Biochemist: A lysine sits beside exposed leucines on a helix of our target, a phosphoribosyltransferase from Candidatus Bathyarchaeota archaeon. The binder is a nanobody, numbered sequentially along its chain.

Target: MLTSNSGFEVPSWNQVYEILLELAEQIQAEGFKPDMIVGISRGGLLPARVLSDLLEVARITSVGVEFYVGIYETNSEPCLTQQIPLSILDQKVLLVDDVVDTGKSALLIKEYLSRQGVREMRFLTLYYKPWSGIRPDFYSKETSEWIVFPWEVKETLVKLEKNSEKSNESLERAISRLTGSGVSKELVDRLLKSRSKH

Starting nanobody: QVQLVESGGGLVQAGGSLRLSCAASGSLSGVVFAGWYRQAPGKQRELVAAILSSGEIEYADSVKGRFTISRDNAKNTVYLQMNSLKPGDTAVYYCNLWEVISNIIKDYWGQGTQVTVSS

A model of the two together, with the target as the first chain:
């Protein structure tokens, strides 16, 4: 299959909503009734907002994680940079992200929530990487492919440009694979035109 | 900085048992994740077992009921008891610990210990 060679998972806005609807149904079927939804910034913000609607949970907030490189280290590690501004004591929390990769960000936040006295927490993502040390309680699909969410197409183009400088694949070929995987060619053209004017 | 040394690997016949140890050079008091990964030649590294500071334990489906992870904070050591070993368990086994310091997760890896299960 020609499309299987793309290396991208490209859910549309509508597909993301359908995924979240299905996950909300699973949460309800298991009888989990969160008091609060916490989105992991940035990827979790949009899914969390949609789940706030679907689950009728008005208490929604976020927590910030950034990646820092320590002295004498070449790898970045996640750091909690924005704490939850609301009390979570004895609350049931649904923690939301778009994808879990290594699981370090999720664990850092789970440890933070535990120290703040949360009563129960469940973790939801759209996608799950097979190498993650943390399995979400709710997820739609396991994938090892590069995921391109509809809210990050421009960032993906920037990353592809940087990768083409370090690899054998030209930017043109990478973009062709991306559009062949479902990203609109018209959107890519608009985003590239926007970048060139800056 | 924490150093990890795995031991307890070796050659064992199918159906046998091994106990892997991961000795840390420092205290485990800040360790929030202790896990064993394995990697067979030409394959992707996979999680075998993990124990969280909460007490929550995770096993790969392929090892459930046969392997048991535990930790001994007094000895700064994490263990993997492997029973009913199968040839498919042949791999290099790595200890991985995650520590939270000042809201940052840092992880540490051992150099690995070979487990070979003969049929």
């Amino acid at each position: 299959m020609l499309t299987s060679n793309s290396g991208f998972e490209v859910p549309s806005w509508n597909q993301v909503y359908e995924i979240l609807l299905e996950l909300a149904e699973q949460i309800q079927a298991e009888g989990f009734k969160p008091d609060m939804i916490v989105g992991i910034s940035r990827g979790g913000l949009l899914p969390a907002r949609v789940l706030s609607d679907l689950l009728e949970v008005a208490r929604i907030t976020s927590v910030g994680v950034e990646f820092y490189v320590g002295i004498y280290e070449t790898n970045s590690e996640p750091c909690l940079t924005q704490q939850i501004p609301l009390s979570i004591l004895d609350q049931k929390v649904l923690l939301v992200d778009d994808v879990v990769d290594t699981g370090k960000s999720a664990l850092l936040i789970k440890e933070y929530l535990s120290r703040q006295g949360v009563r129960e927490m469940r973790f939801l993502t759209l996608y799950y990487k097979p190498w993650s040390g943390i399995r979400p309680d709710f997820y739609s699909k396991e994938t090892s492919e590069w995921i391109v969410f509809p809210w990050e197409v421009k960032e993906t183009l920037v990353k592809l440009e940087k990768n083409s400088e370090k690899s054998n694949e030209s930017l043109e070929r990478a973009i062709s694979r991306l559009t062949g995987s479902g990203v609109s060619k018209e959107l890519v053209d608009r985003l590239l035109k926007s970048r060139s004017k800056h | 900085q924490v150093q990890l040394v795995e031991s307890g690997g070796g050659l064992v016949q199918a159906g046998g048992s091994l106990r892997l140890s991961c000795a840390a050079s420092g205290s485990l008091s800040g360790v929030v994740f202790a896990g064993w990964y394995r990697q067979a030649p030409g394959k992707q590294r996979e999680l075998v077992a993990a124990i969280l500071s909460s007490g929550e334990i995770e096993y790969a489906d392929s090892v459930k009921g046969r392997f048991t992870i535990s930790r001994d904070n007094a000895k700064n050591t994490v263990y993997l008891q492997m029973n009913s070993l199968k040839p498919g368990d042949t791999a290099v086994y790595y200890c991985n610990l995650w520590e939270v310091i000042s809201n940052i997760i840092k992880d540490y890896w051992g150099q690995g210990t070979q487990v070979t299960v003969s049929s």

How do they meet?

Structural biologist: Every structure and binding effect here comes from computation, with nothing measured. That lysine is the target's K104, and it forms a salt bridge with the binder's D107. The binder's CDR3 lies against the helix and hydrogen-bonds, backbone to backbone, with the target's strand residues P78 and L80. CDR1 and CDR2 reach the target's E111 and its loop around I134.

Biochemist: The first trial is F33→L/E58→Q, in CDR1 and CDR2. What happens?

Structural biologist: It is predicted to bind about as tightly as the start, which remains the working design. Binder residue 33 shifts from the target's G133 to L107. Residue 58 trades its salt bridge with the target's R135 for a hydrogen bond to that residue's backbone, while the binder's D61 takes up the charge pairing. CDR3 loses its backbone bonds to the strand, so gains and losses may cancel.

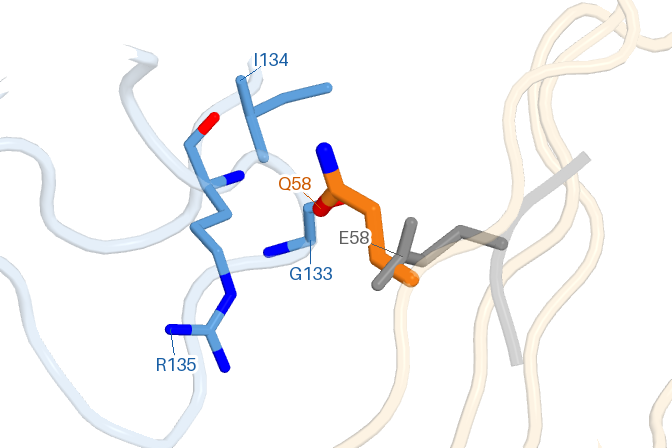
E58→Q near the target's G133, I134 and R135, with the old side chain gray, the new one orange and target residues blue. In every panel, a dashed line is a polar contact in that particular model; some don't hold up in repeat predictions, and the text doesn't count them.

Biochemist: What about I104→F/I105→F in CDR3?

Structural biologist: That variant is expected to be a weaker binder. Its F104 still touches the target's C79, and its F105 spreads over the target's E77, P78, K104 and L108. However, the backbone bond to P78 disappears, as does the salt bridge from the binder's K106 to the target's E73. The rings may be too bulky for close backbone pairing.

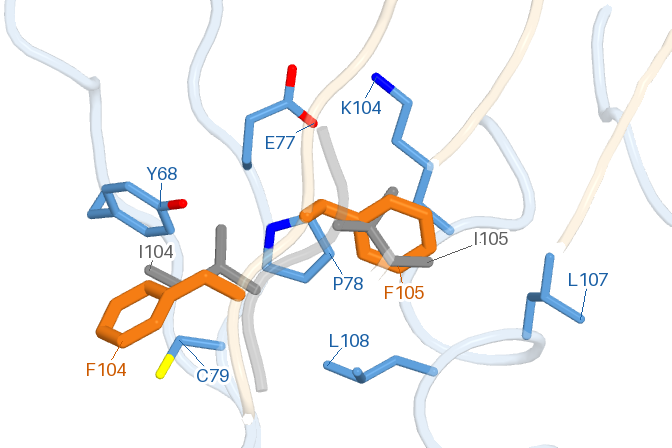
I104→F/I105→F with the target's P78, C79, K104 and L108.

Biochemist: And N103→Y/D107→N, in the same loop?

Structural biologist: The pair is predicted to bind more weakly. The binder's Y103 keeps asparagine's contacts with the target's L80. Its N107 avoids aspartate's repulsion from the target's E77, but gives up the salt bridge to K104. That lost charge pair is the likelier cause, though neither mutation appears alone.

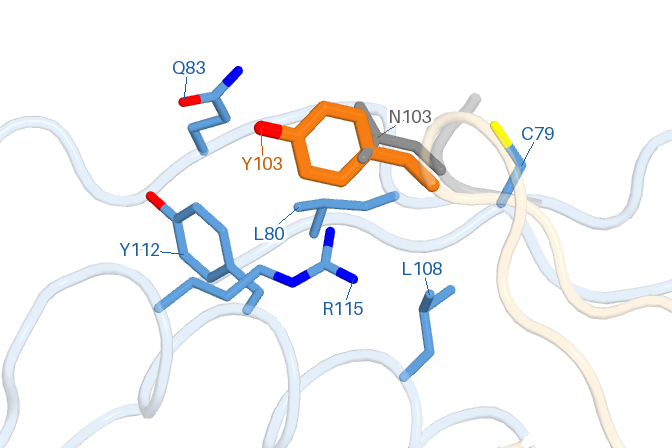
N103→Y near the target's C79, L80 and Q83.

Biochemist: How does L52→Y/D107→G fare?

Structural biologist: It is expected to be a much weaker binder, and no reliable pose emerges. The binder's L52, in CDR2, normally rests against the target's I134, where tyrosine may fit poorly. Glycine also removes the charge facing the target's K104, but without a pose these remain guesses.

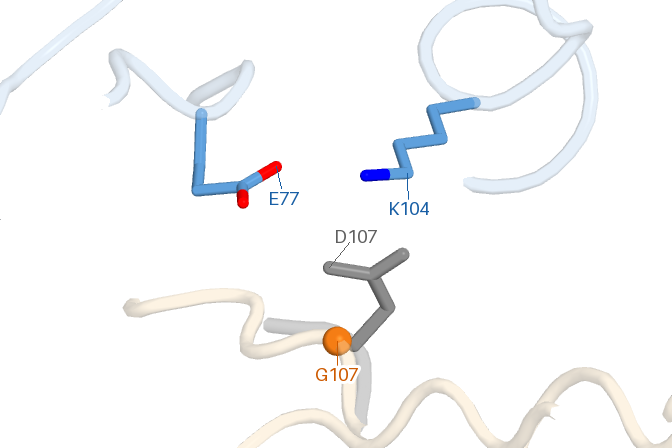
D107→G laid onto the earlier design's pose, beside the target's E77 and K104.

Biochemist: What does S53→H/I105→W do?

Structural biologist: This one is predicted to bind far more weakly, and its placement is uncertain. In the working design, S53 of CDR2 hydrogen-bonds to the target's E111, and I105 lies against the target's K104 and L108. Both replacements are larger, so crowding is plausible.

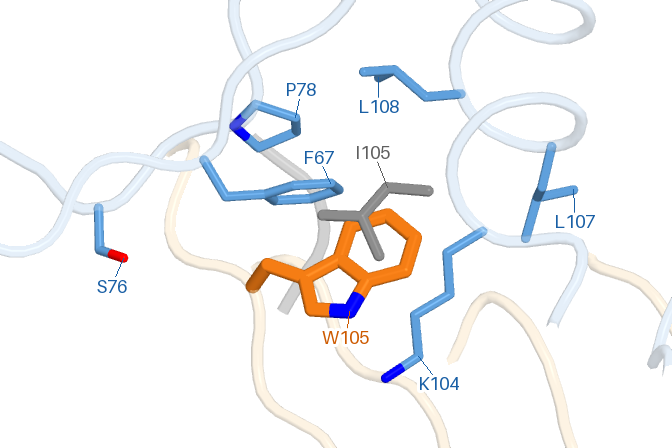
I105→W with the target's P78, K104, L107 and L108.

Biochemist: And W98→F/K106→R, both in CDR3?

Structural biologist: Expect a much weaker binder, with no trustworthy model of the complex. The binder's W98 covers the target's G103, K104 and L107, and a smaller ring may leave that patch underfilled. Arginine keeps the positive charge that paired with the target's E73, so I suspect the tryptophan change more.

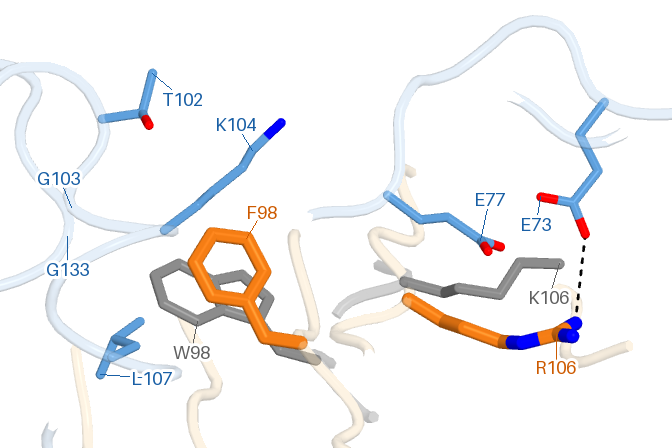
W98→F/K106→R with the target's E73, G103, K104 and L107.

Biochemist: What comes of I104→L/I105→T?

Structural biologist: The variant is predicted to bind more weakly. Its L104 keeps the target's C79 and also reaches Y68. Its T105, though, only grazes the target's E77, P78 and L108, and the backbone bond is gone. Threonine is probably too small and polar to fill isoleucine's place.

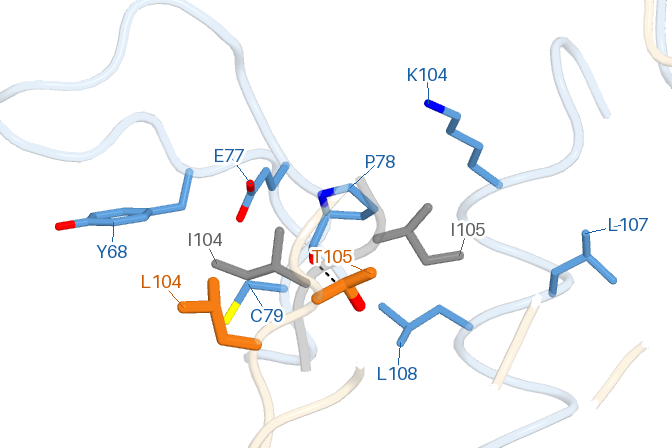
I104→L/I105→T with the target's Y68, P78, C79 and L108.

Biochemist: How about I105→S/D107→G?

Structural biologist: A far weaker binder is expected, and the prediction settles on no dependable pose. Both original side chains touch the target's K104. Shrinking them presumably removes nonpolar cover and charge pairing together.

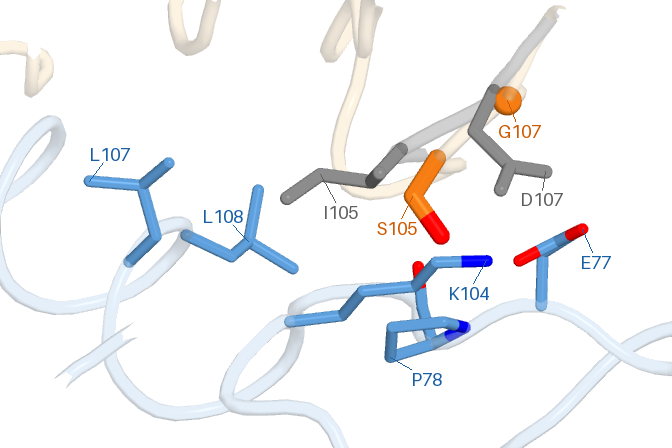
I105→S/D107→G laid onto the earlier design's pose, near the target's P78, K104 and L108.

Biochemist: And S53→K/W98→Q?

Structural biologist: It is predicted to bind much more weakly, again without a credible pose. Lysine could in principle pair with the target's E111, but it is far longer than serine. Glutamine offers no broad ring to lay over the target's G103 and L107. Either could be responsible.

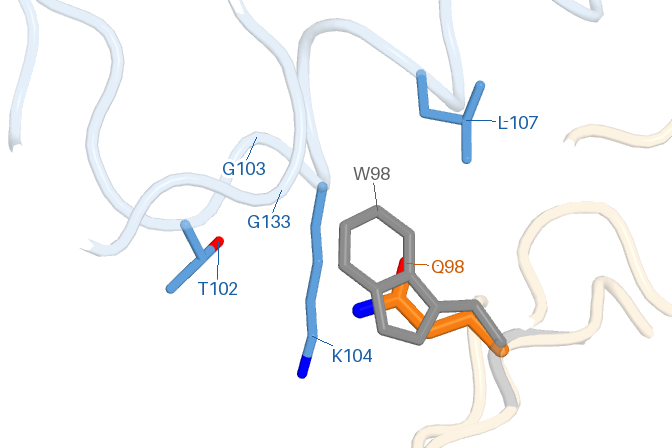
W98→Q laid onto the earlier design's pose, by the target's G103, K104 and L107.

Biochemist: What happens with L52→G/E58→Q in CDR2?

Structural biologist: This variant is expected to be a weaker binder, so the start is still the working design. Glycine loses the contact with the target's I134. The binder's Q58 replaces its salt bridge with hydrogen bonds to the target's Y128 and the backbone of R135. Since E58→Q also appeared in a neutral trial, losing leucine is the likelier problem.

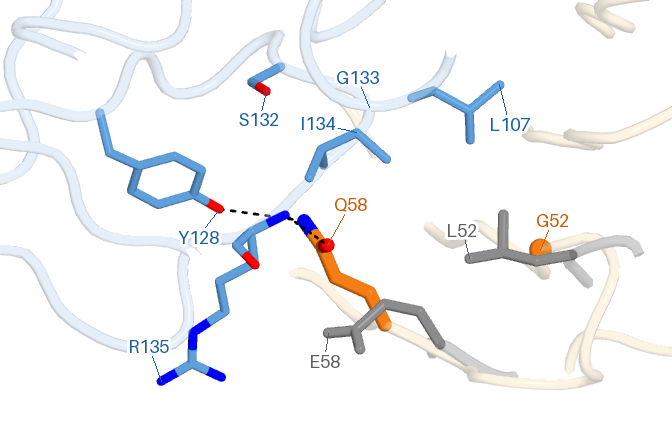
L52→G/E58→Q with the target's Y128, I134 and R135.

Biochemist: What about I104→R/I105→L?

Structural biologist: The pair is predicted to bind more tightly, and it becomes the working design. The binder's R104 leaves the target's C79, leans on Y68 and forms a salt bridge with E77. Its L105 keeps the backbone bond to the target's P78 while nestling against P78, K104 and L108. The binder's K106 moves from the target's E73 to E77. Positive charge facing an acid and a well-fitting aliphatic side chain could both help, and their shares can't be separated.

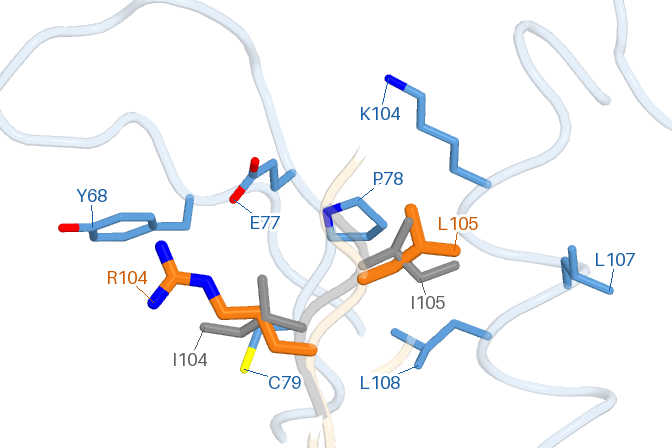
I104→R/I105→L with the target's Y68, E77, P78, K104 and L108.

Biochemist: On that background, what does E58→N/K106→R do?

Structural biologist: It is expected to be a stronger binder, and both mutations are carried forward. The binder's N58 gives up the salt bridge to the target's R135 and merely brushes G133, while R106 lies against the target's E77 as lysine did. Elsewhere, the binder's F33 adds contact with the target's L107, and its D107 gains a hydrogen bond to E77 involving the backbone. The mutated residues' own contacts don't explain the gain. Still, arginine is tolerated here, which adds to my suspicion of W98→F earlier.

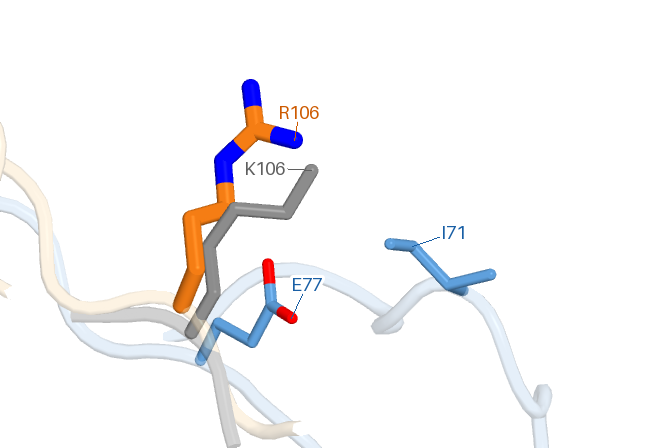
K106→R near the target's I71 and E77.

Biochemist: How does F33→M/L105→I compare?

Structural biologist: It is predicted to bind more weakly than the working design. The binder's M33 makes only glancing contact with the target's L107 and G133, where the ring sat firmly. Isoleucine keeps leucine's contacts and adds the target's L107. The binder's N58 gains a hydrogen bond to the target's R135, but its K64 brings a like charge near that arginine, and its D107 loses the bond to E77. The cost may be spread among these changes.

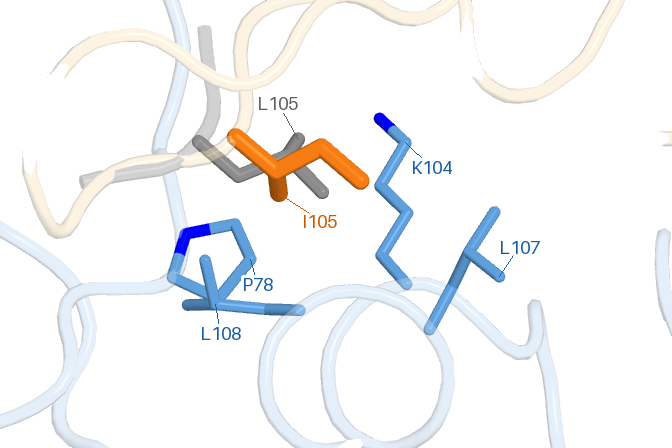
L105→I with the target's P78, K104, L107 and L108.

Biochemist: And F33→I/L105→Y?

Structural biologist: That is expected to be a far weaker binder, and the pose shifts. Its Y105 retains only the target's L108, losing the bond to P78, while its I33 moves onto the target's L107, L108 and E111. New framework contacts form, but the binder's L52 leaves the target's I134, and W98 leaves G103 and L107. As in the other trials with a ring at binder position 105, excess bulk is a plausible cause.

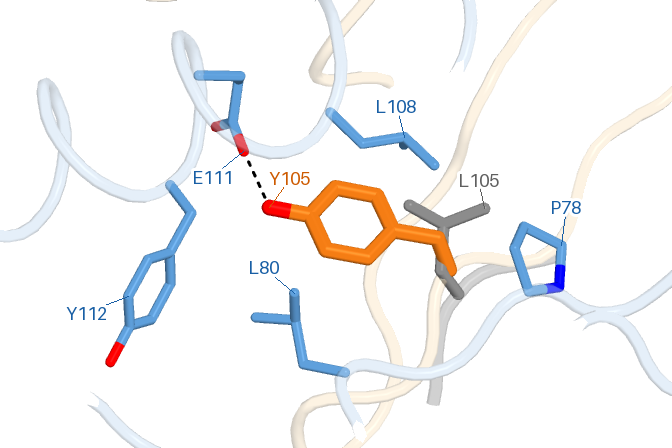
L105→Y with the old binder laid onto the new pose, near the target's P78, L80 and L108.

Biochemist: What about V100→L/I101→L in CDR3?

Structural biologist: It is predicted to bind about equally well, so the working design stays. The binder's L100 keeps the target's E111 but loses L108, and residue 101 makes no lasting contact either way. The binder's N103 trades side-chain packing for another hydrogen bond at the target's L80.

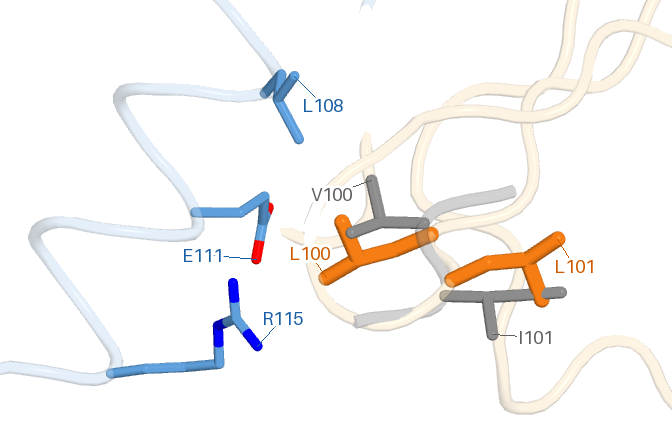
V100→L/I101→L near the target's L108, E111 and R115.

Biochemist: Which design comes out best overall?

Structural biologist: The one carrying E58→N/I104→R/I105→L/K106→R. It is predicted to bind much more tightly than the start, although confidence in its interface is only moderate.

Final nanobody: QVQLVESGGGLVQAGGSLRLSCAASGSLSGVVFAGWYRQAPGKQRELVAAILSSGEINYADSVKGRFTISRDNAKNTVYLQMNSLKPGDTAVYYCNLWEVISNRLRDYWGQGTQVTVSS

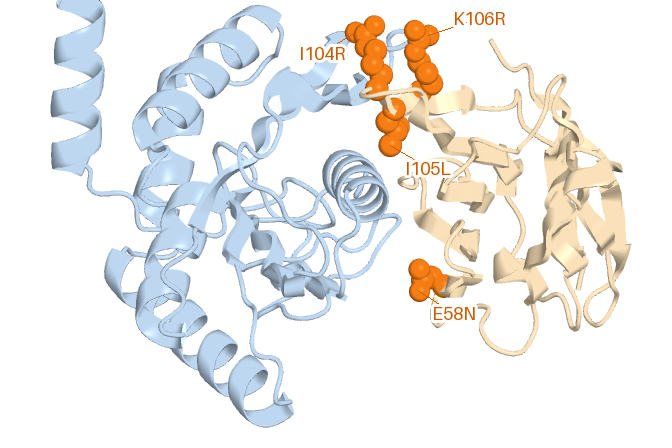
The whole final complex, with the target pale blue, the binder pale orange and the side chains that differ from the start as orange spheres.

Biochemist: So what does this target want from a binder?

Structural biologist: The predictions favor nonpolar cover for its helix, with tryptophan at binder position 98 and leucine at 105, plus backbone pairing from binder residues 103 and 105 to the target's L80 and P78. They favor aspartate at binder position 107 against the target's K104, leucine at 52 against I134, and phenylalanine at 33 against L107 and G133. Arginines at binder positions 104 and 106 suit the acidic area around the target's E77, though the salt bridge from 104 is absent in the final model. Binder position 58 needs no charge.

They disfavor rings or small polar residues at binder position 105, smaller residues at 98, larger ones at 53, glycine or tyrosine at 52, and loss of the charge at 107. Since the mutations all came in pairs, each preference is an inference.